# Shaping a minibinder against glutathione peroxidase

The target is a glutathione peroxidase, from a family of enzymes that reduce peroxides, and the binder is a helical protein of 94 residues. Every structure and binding effect described here is computed, and none has been measured.

Target sequence: MKLYLFTLIPILSMSLSASPSLYEHKLISIDGESTSLSDHKGKVILMVNVASRCGFTRQYKGLEELYKQYKDQGLVVCGFPCNQFGGQEPGSESEILSFCSSKFGVTFPMYSKIEVNGPNRHPLYEAIIGEKGPLKGNIKWNFGKILIGKDGQPIERFGSMTSPSSKKLIKAIEEAIES

Starting binder: MEELLEKQLKALEDDDEDAKKMLKDLEKIKPENYAEEVAKLAKKYGDDIDEILYAAGVIAYLKGNKEIAEKFYDLFMYGDLGDDFDYDEIIKLQ

Co-folded model of the target and the binder:
């Protein structure tokens, strides 16, 4: 006596690739080189929209310390200069690089100036925070933070008031590294 | 200047619930004991001391307390805010 239970489960083959990967979006480094986040494939990425003339510009020091502490564990910090919040990043790329490297010793990747909100939003930000993005909603001020997992998927956002040394940010980074 | 700072403060409040709570607590502090009460808040939540000091200066400025606002800005910009920071340095600003 053999009872064969055959359940016909419809196999829904989900085609993954509804959206381009975050690694496909073209970027320009602050030095003028064509690049993308594919340079950081497999790492946890902390994206930060930055400005030189903001009250929070001291966060550059904390971001560099965070980068140095976790880079050998697979963290990269990526700085995106943006002039959209109070007009606080008016300078050229060379002026921005000179400021952050000389004053705060920044060694993490910096990119050319972009827009993060509005109709000219960079496609990288559009993919994350745009209408169909997994972390939808405009960036609110300078030094907003977006955490990207080792698989290139957005994990979480953190506001400008979240220090680079904050326990909630560090915990999220450590969890992303370990995942 | 004041218009930019009001816009910034509003944006920070709207950014996340933790920031909103912190900024609302700072905004409730009366001018008579401002530095002492800011020091208590900074000591309690020491993770974000730089951001708290900056916001305390902005809030004081917007309330017309420009002298103490300048002292907070100077501490934020030029103070040694490392791990061994003496919170009595905040109280001294009063």
């Amino acid at each position: 006596m053999k009872l064969y239970l055959f359940t016909l489960i419809p196999i829904l083959s989900m085609s993954l690739s509804a959206s381009p990967s975050l690694y496909e979006h073209k970027l320009i480094s602050i030095d003028g080189e064509s690049t993308s986040l594919s340079d950081h494939k497999g790492k946890v990425i902390l994206m930060v929209n930055v400005a030189s003339r903001c009250g929070f510009t001291r966060q550059y020091k904390g971001l560099e310390e965070l980068y140095k502490q976790y880079k050998d564990q697979g963290l990269v910090v990526c700085g995106f200069p943006c002039n959209q919040f109070g007009g606080q990043e008016p300078g050229s790329e060379s002026e921005i690089l000179s400021f952050c490297s000389s004053k705060f010793g920044v060694t993490f990747p910096m990119y050319s100036k972009i827009e993060v909100n509005g109709p000219n939003r960079h496609p990288l930000y559009e993919a994350i925070i745009g209408e169909k993005g997994p972390l939808k909603g405009n960036i609110k001020w300078n030094f907003g933070k977006i955490l990207i997992g080792k698989d290139g998927q957005p994990i979480e956002r953190f506001g400008s008031m979240t220090s680079p040394s904050s326990k909630k940010l560090i915990k999220a980074i450590e969890e992303a590294i370990e995942s | 200047m004041e218009e930019l700072l009001e816009k910034q403060l509003k944006a920070l409040e709207d950014d996340d619930e933790d920031a909103k709570k912190m900024l609302k607590d700072l905004e409730k502090i009366k001018p008579e004991n401002y530095a002492e009460e800011v020091a208590k808040l900074a000591k309690k939540y020491g993770d974000d001391i730089d951001e708290i000091l900056y916001a305390a200066g902005v809030i004081a400025y917007l309330k017309g307390n420009k002298e103490i606002a300048e002292k907070f800005y100077d501490l934020f910009m030029y103070g040694d805010l490392g791990d061994d920071f003496d919170y009595d340095e905040i109280i001294k600003l009063q």

The binder's first helix lies along the target's Trp141, which meets Leu4, Gln8, Ala11 and Leu12. The binder's Leu12, Ala19, Leu23 and Glu51 gather around the target's Met161, while Leu12, Glu51 and Tyr54 touch the target's Phe56. Polar contacts lie around these greasy side chains: the binder's Asp15, Asp47 and Asp48 hydrogen bond to the target's backbone, and its Asp18 pairs with the target's Lys168. The fifth helix reaches the target's Arg58.

Each round makes one or two substitutions in the running best and is compared with it.

Round 1. With glutamate in place of Gln8 and asparagine in place of Phe76, predicted binding is improved. On the first helix, Glu8 still rests against the target's Trp141 and adds a hydrogen bond, for which a carboxylate and an indole NH are natural partners. On the fifth, Asn76 gives up the phenyl ring's packing against the target's Gly55 and Arg58 but keeps the backbone hydrogen bond to Arg58. The binder's Ala11 loses touch with Trp141. Neither substitution can be credited alone, and both are carried forward.

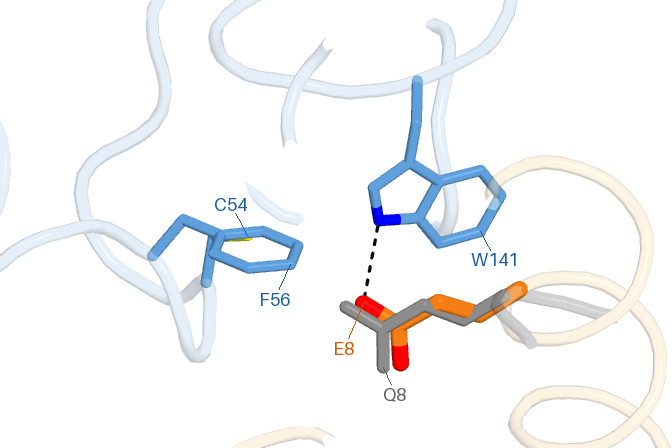
Glutamate in place of Gln8 near the target's Cys54, Phe56 and Trp141, with the old side chain gray, the new one orange and target residues blue. Throughout, dashed lines are the polar contacts of just the one model drawn; the discussion ignores those that don't recur across predictions.

Round 2. Leucine in place of Gly79 leaves predicted binding essentially unchanged. This loop position goes from grazing the target's Arg58 to making a backbone hydrogen bond with it, which needs no leucine side chain. The binder's Ala11 also meets the target's Lys140, and its Asp80 forms a salt bridge with the target's Lys61. These additions bring no clear benefit, and Gly79 stays.

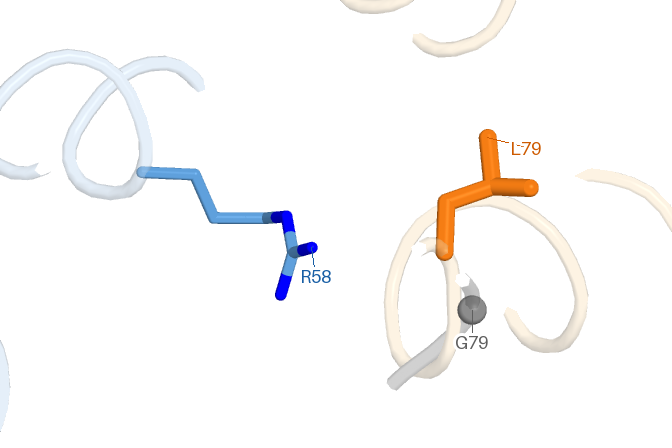
Leucine in place of Gly79, with the target's Arg58.

Round 3. Glutamine in place of Glu51, on the fourth helix, is expected to hurt. The amide packs against the target's Phe56, Met161 and Ser163 as the acid does, but its hydrogen bond goes to the backbone of Ser160 instead of to Gln59. The binder's Asp50 also trades a salt bridge with the target's Arg58 for a hydrogen bond to Ser163. Since the shape hardly changes, the carboxylate and the polar network around it probably matter. Glu51 is kept.

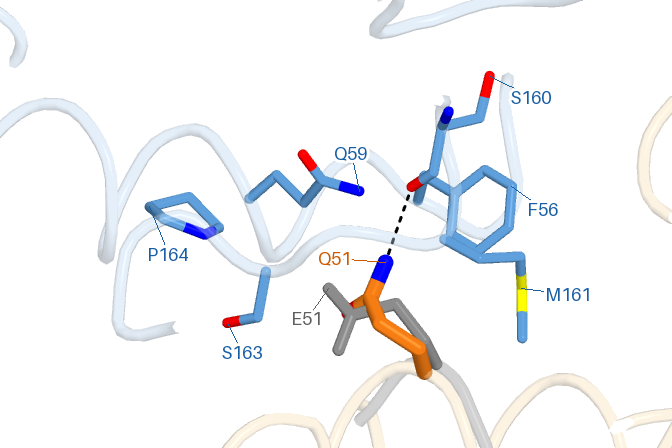
Glutamine in place of Glu51 among the target's Phe56, Gln59, Ser160, Met161 and Ser163.

Round 4. Lysine in place of Leu12 ranks far lower. The leucine projects from the first helix toward the target's Phe56, Trp141 and Met161, and with lysine there the complex has no reliable modelled arrangement. A likely reason is that this nonpolar patch fits a compact, branched side chain and offers little to offset burying a charge. The leucine remains.

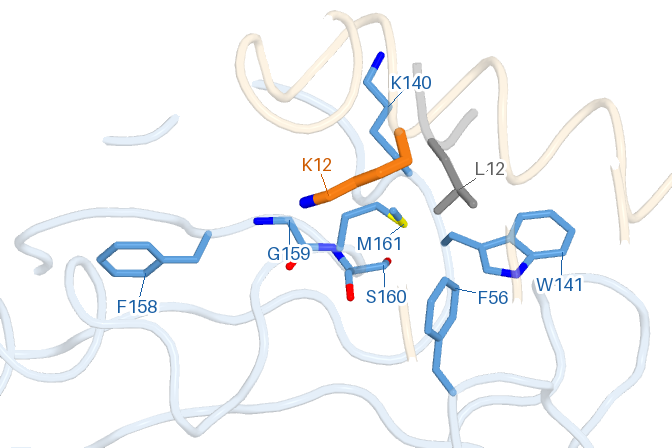
Lysine in place of Leu12, laid onto the earlier design's pose beside the target's Phe56, Trp141 and Met161.

Round 5. Leucine in place of Glu51, together with valine in place of Ala55, sharply reduces predicted binding. Both sit on the fourth helix. Leu51 keeps the packing against the target's Phe56, Met161 and Ser163, and touches Gln59 but cannot hydrogen bond to it. Val55 leans on the target's Met161, which alanine only brushes. Losing the carboxylate would fit round 3, though crowding by valine could contribute too. Neither is kept.

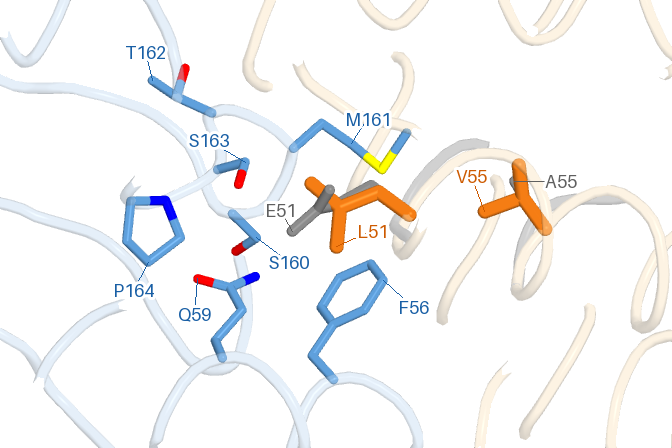
Leucine in place of Glu51 and valine in place of Ala55, with the target's Phe56, Gln59, Met161 and Ser163.

Round 6. Valine in place of Ile52 makes little difference to the ranking. This fourth-helix isoleucine only skims the target's Met161, and the shorter valine has no lasting contact with the target. The missing carbon seems to contribute little to the interface, and the running best keeps Ile52.

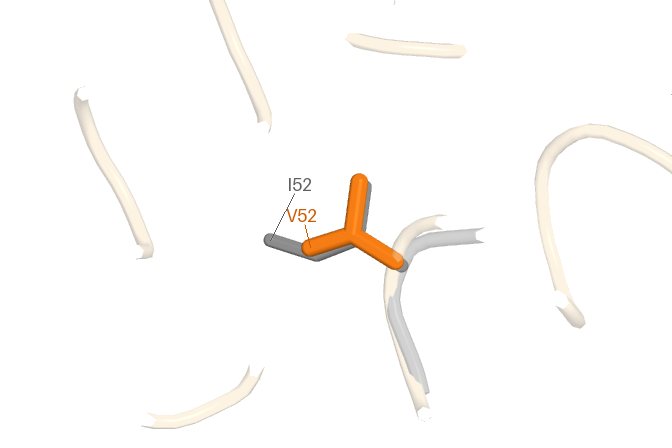
Valine in place of Ile52, with no target residue close enough to be drawn.

Round 7. With phenylalanine in place of Leu81, the design ranks about level with the running best. Both side chains make only glancing contact with the target's Arg58 from their loop. An aromatic ring can stack against arginine, but no such close partnership appears here, so Leu81 stays.

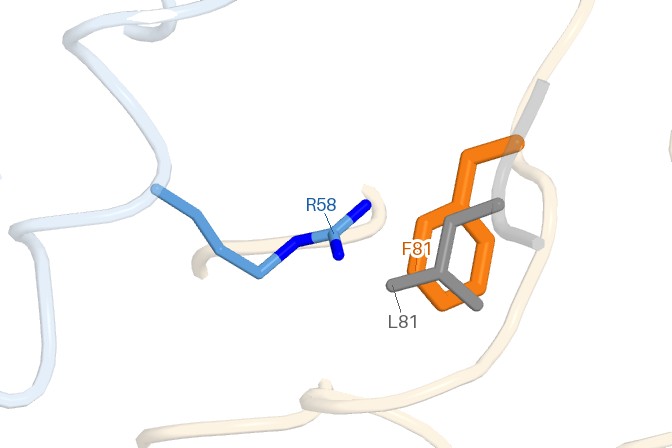
Phenylalanine in place of Leu81, with the target's Arg58.

Round 8. Phenylalanine in place of Leu12 and threonine in place of Asp47 are expected to hurt badly. No trustworthy placement of the binder emerges. The ring may be too bulky for leucine's spot among the target's Phe56, Trp141 and Met161. Threonine, meanwhile, alters a loop residue that lies along the target's Ser165, Ser166 and Lys167 and hydrogen bonds there. Either could be responsible, and both are dropped.

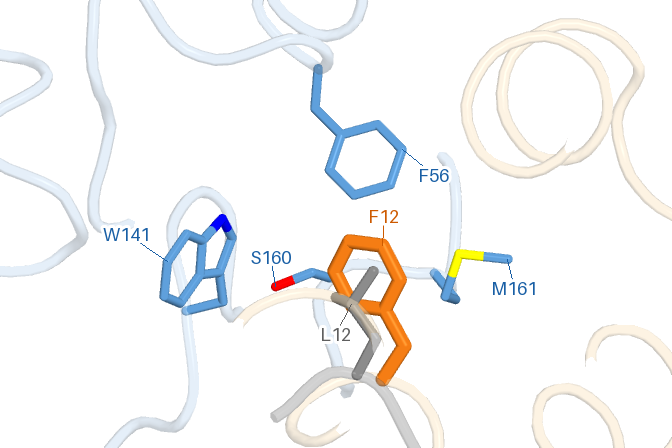
Phenylalanine in place of Leu12, with the target's Phe56, Trp141, Ser160 and Met161.

Round 9. Putting leucine in place of Asp48 greatly reduces predicted binding. From the loop before the fourth helix, the aspartate touches the target's Ser163 and hydrogen bonds to its backbone. Leucine is similar in size but cannot accept that bond, and the model no longer positions the binder with any certainty. The spot appears to need a short polar group, and Asp48 is retained.

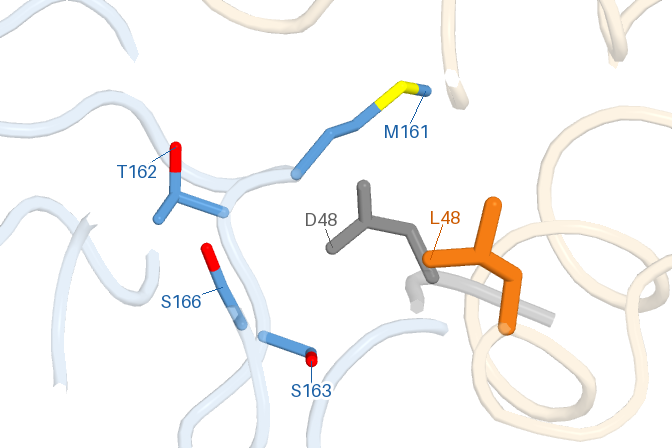
Leucine in place of Asp48 near the target's Met161, Thr162, Ser163 and Ser166.

Round 10. The design with asparagine in place of Asp15 and methionine in place of Glu51 ranks much worse. Its position on the target is too uncertain to read contacts from. In the running best, Asp15 on the first helix lies against the target's Lys140 and Gly159 and hydrogen bonds to the Ser160 backbone, while Glu51 bonds to the target's Gln59. Two well-placed carboxylates disappear at once, so their shares of the loss cannot be separated. Both acids stay.

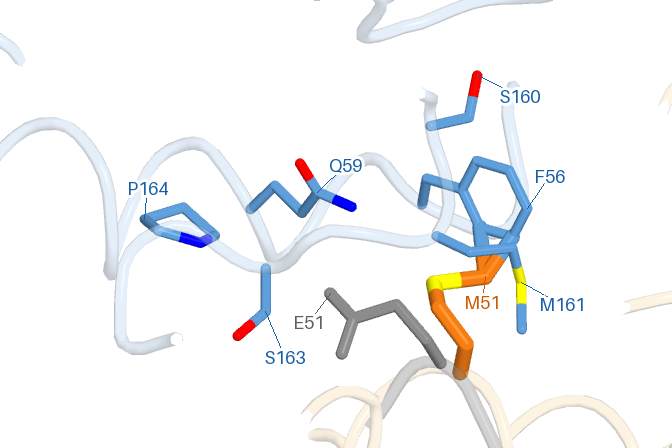
Methionine in place of Glu51, with the target's Phe56, Gln59, Met161 and Ser163.

Round 11. Predicted binding is about the same with histidine in place of Tyr54. From the fourth helix, either ring rests on the target's Gly55 and Phe56. A flat face may be all this spot asks for, with no evident need for tyrosine's hydroxyl. The running best keeps Tyr54.

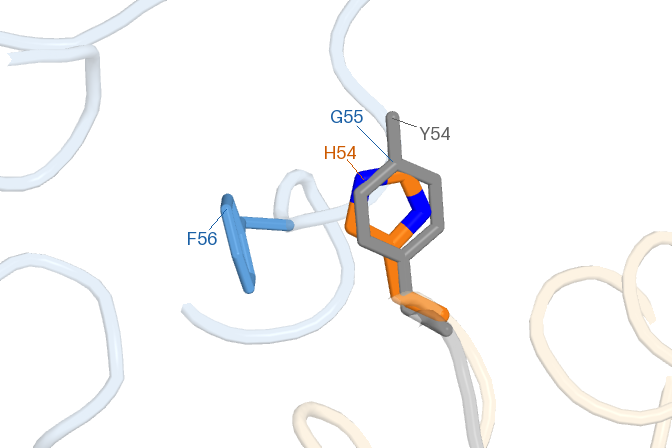
Histidine in place of Tyr54 beside the target's Gly55 and Phe56.

Round 12. Glutamate in place of both Leu23 and Ala55 ranks far lower. Leu23, on the second helix, touches the target's Met161, and Ala55 sits just at the edge of it. The variant has no dependable bound structure. Two charges around a methionine would plausibly be costly to bury and might disturb the binder's own packing, though neither can be blamed individually. The pair is discarded.

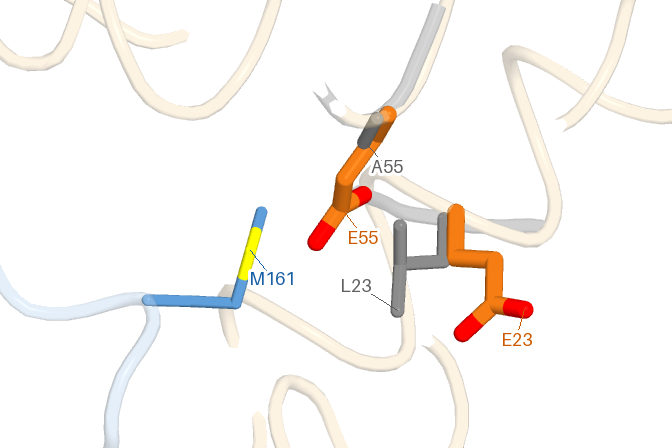
Glutamate in place of Ala55 and Leu23, laid onto the earlier design's pose with the target's Met161.

Round 13. Asparagine in place of Ala19 reduces predicted binding. This second-helix position still touches the target's Met161, but the first helix loses contacts: Leu12 leaves the target's Trp141, and Asp15 loses both the target's Gly159 and its bond to the Ser160 backbone. New contacts from the binder's Ala11, Asp47 and Asp48 do not make up the difference. The larger side chain may be nudging the binder out of position, and Ala19 stays.

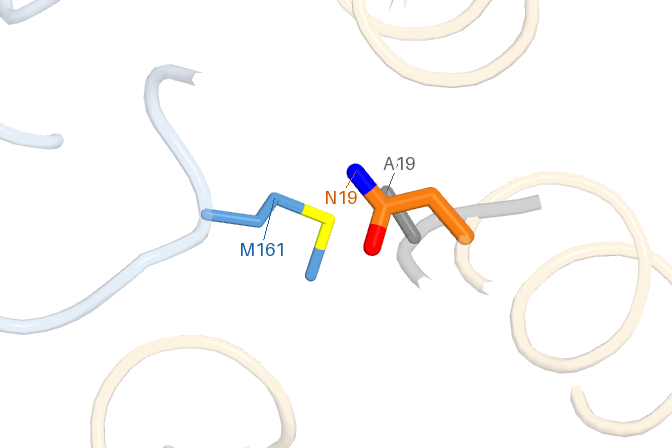
Asparagine in place of Ala19, with the target's Met161.

Round 14. With phenylalanine in place of Ala19 and methionine in place of Glu51, predicted binding falls steeply. Both touch the target's Met161, and Met51 also meets Phe56, but its contacts with the target's Ser163 and Gln59 are gone. The binder's Leu12 and Asp15 lose the same contacts as in round 13, despite new packing by its Leu4, Ala11 and Asp16. That repetition suggests position 19 has little spare room, although the missing glutamate may also be costly. Neither substitution goes forward.

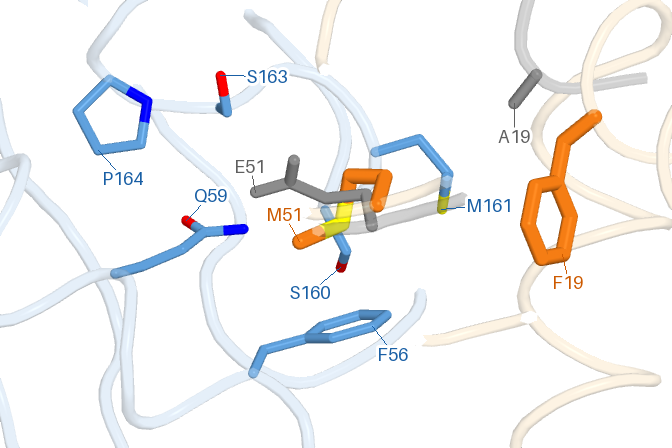
Methionine in place of Glu51 and phenylalanine in place of Ala19, with the target's Phe56, Gln59, Ser160, Met161 and Ser163.

Round 15. Glutamate in place of Asp48, paired with arginine in place of Glu51, is expected to hurt severely. The model finds no convincing way to seat this binder. Glu48 keeps the charge but may overshoot the target's Ser163 backbone, while Arg51 replaces the partner of the target's Gln59 with a long positive side chain near the target's Arg58. The effects cannot be disentangled, and the running best stands.

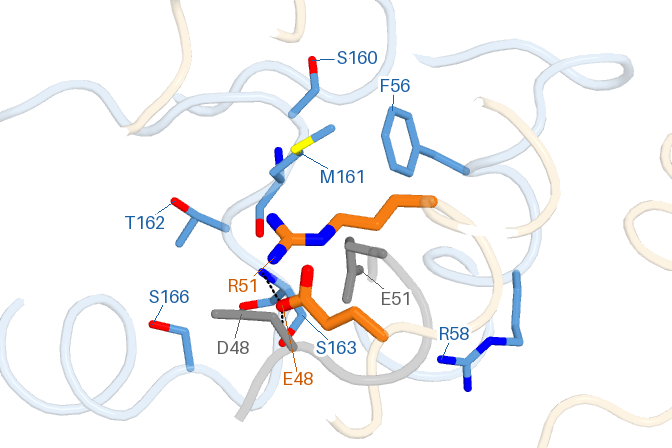
Arginine in place of Glu51 and glutamate in place of Asp48, with the target's Phe56, Arg58, Met161 and Ser163.

Round 16. Phenylalanine in place of Asp83 improves predicted binding. Neither residue makes sustained contact with the target from this loop. Elsewhere, the binder's Ala11 regains the target's Trp141, and its Asp47 loses a backbone hydrogen bond to the target's Ser165. The contacts do not explain the gain, since that Ala11 contact also returns in designs that rank lower. An indirect effect on the loop is possible. Phe83 joins the running best.

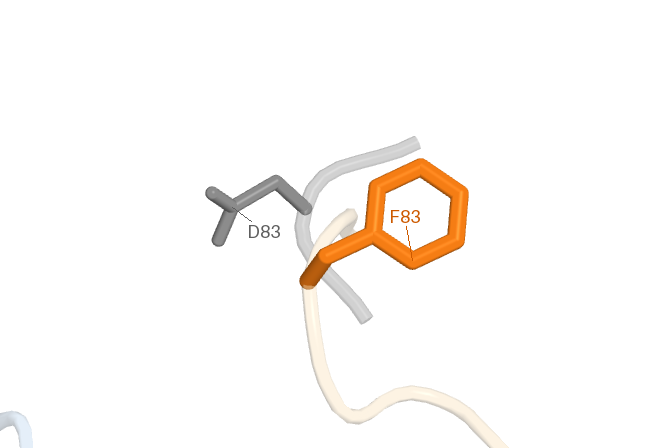
Phenylalanine in place of Asp83, with no target residue near enough to be drawn.

Round 17. Glutamate in place of Asp14 ranks neither clearly higher nor lower. On the first helix, both acids sit at the fringe of the target's Lys140. The extra reach produces no salt bridge, so Asp14 stays.

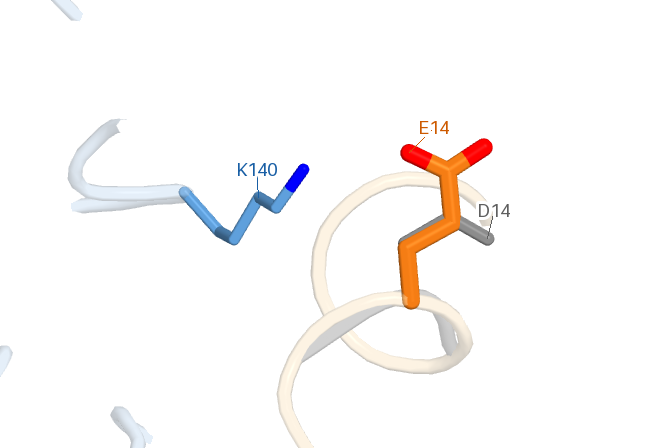
Glutamate in place of Asp14, with the target's Lys140.

The best design overall comes from round 16 and carries Glu8, Asn76 and Phe83. It ranks far higher than the start, and its interface is predicted with confidence.

Final binder: MEELLEKELKALEDDDEDAKKMLKDLEKIKPENYAEEVAKLAKKYGDDIDEILYAAGVIAYLKGNKEIAEKFYDLNMYGDLGFDFDYDEIIKLQ

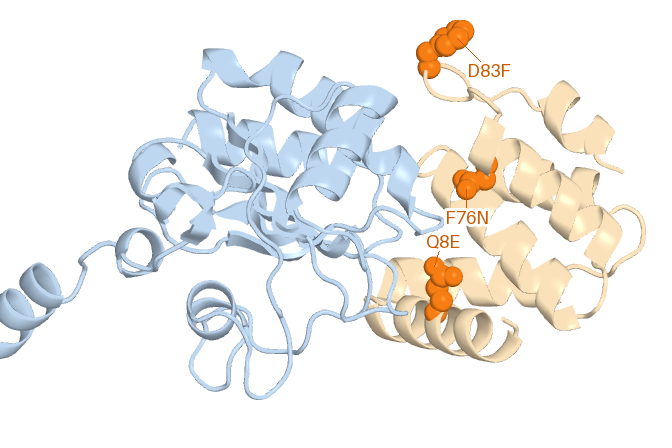
The whole final complex, with the target pale blue, the binder pale orange and side chains that differ from the start as orange spheres.

So what does this target want? The predictions favor a close nonpolar fit around its Phe56, Trp141 and Met161. On the binder, that means leucine at 12 and a small residue at 19. Leu23 and Ala55 are also worth keeping, though they are only changed in paired substitutions. A ring at 54 covers the target's Gly55 and Phe56, with tyrosine and histidine about equal.

Around that patch, the predictions favor precisely placed acids. The clearest cases are the binder's Asp48, bonding to the target's Ser163 backbone, and Glu51, bonding to the target's Gln59. Evidence for Asp15 and Asp47 is less direct. In the final model, the binder's Asp18, Asp50 and Asp80 also pair with the target's Lys168, Arg58 and Lys61, respectively. Glu8 and Asn76 are favored as a pair, and Phe83 for reasons that remain unclear, while positions 14, 52, 79 and 81 tolerate the substitutions tried with little effect.

The predictions argue against putting charge into the nonpolar patch, enlarging Ala19, or trading the carboxylates at 48 and 51 for greasy side chains. At 51, even the matching amide is expected to weaken binding.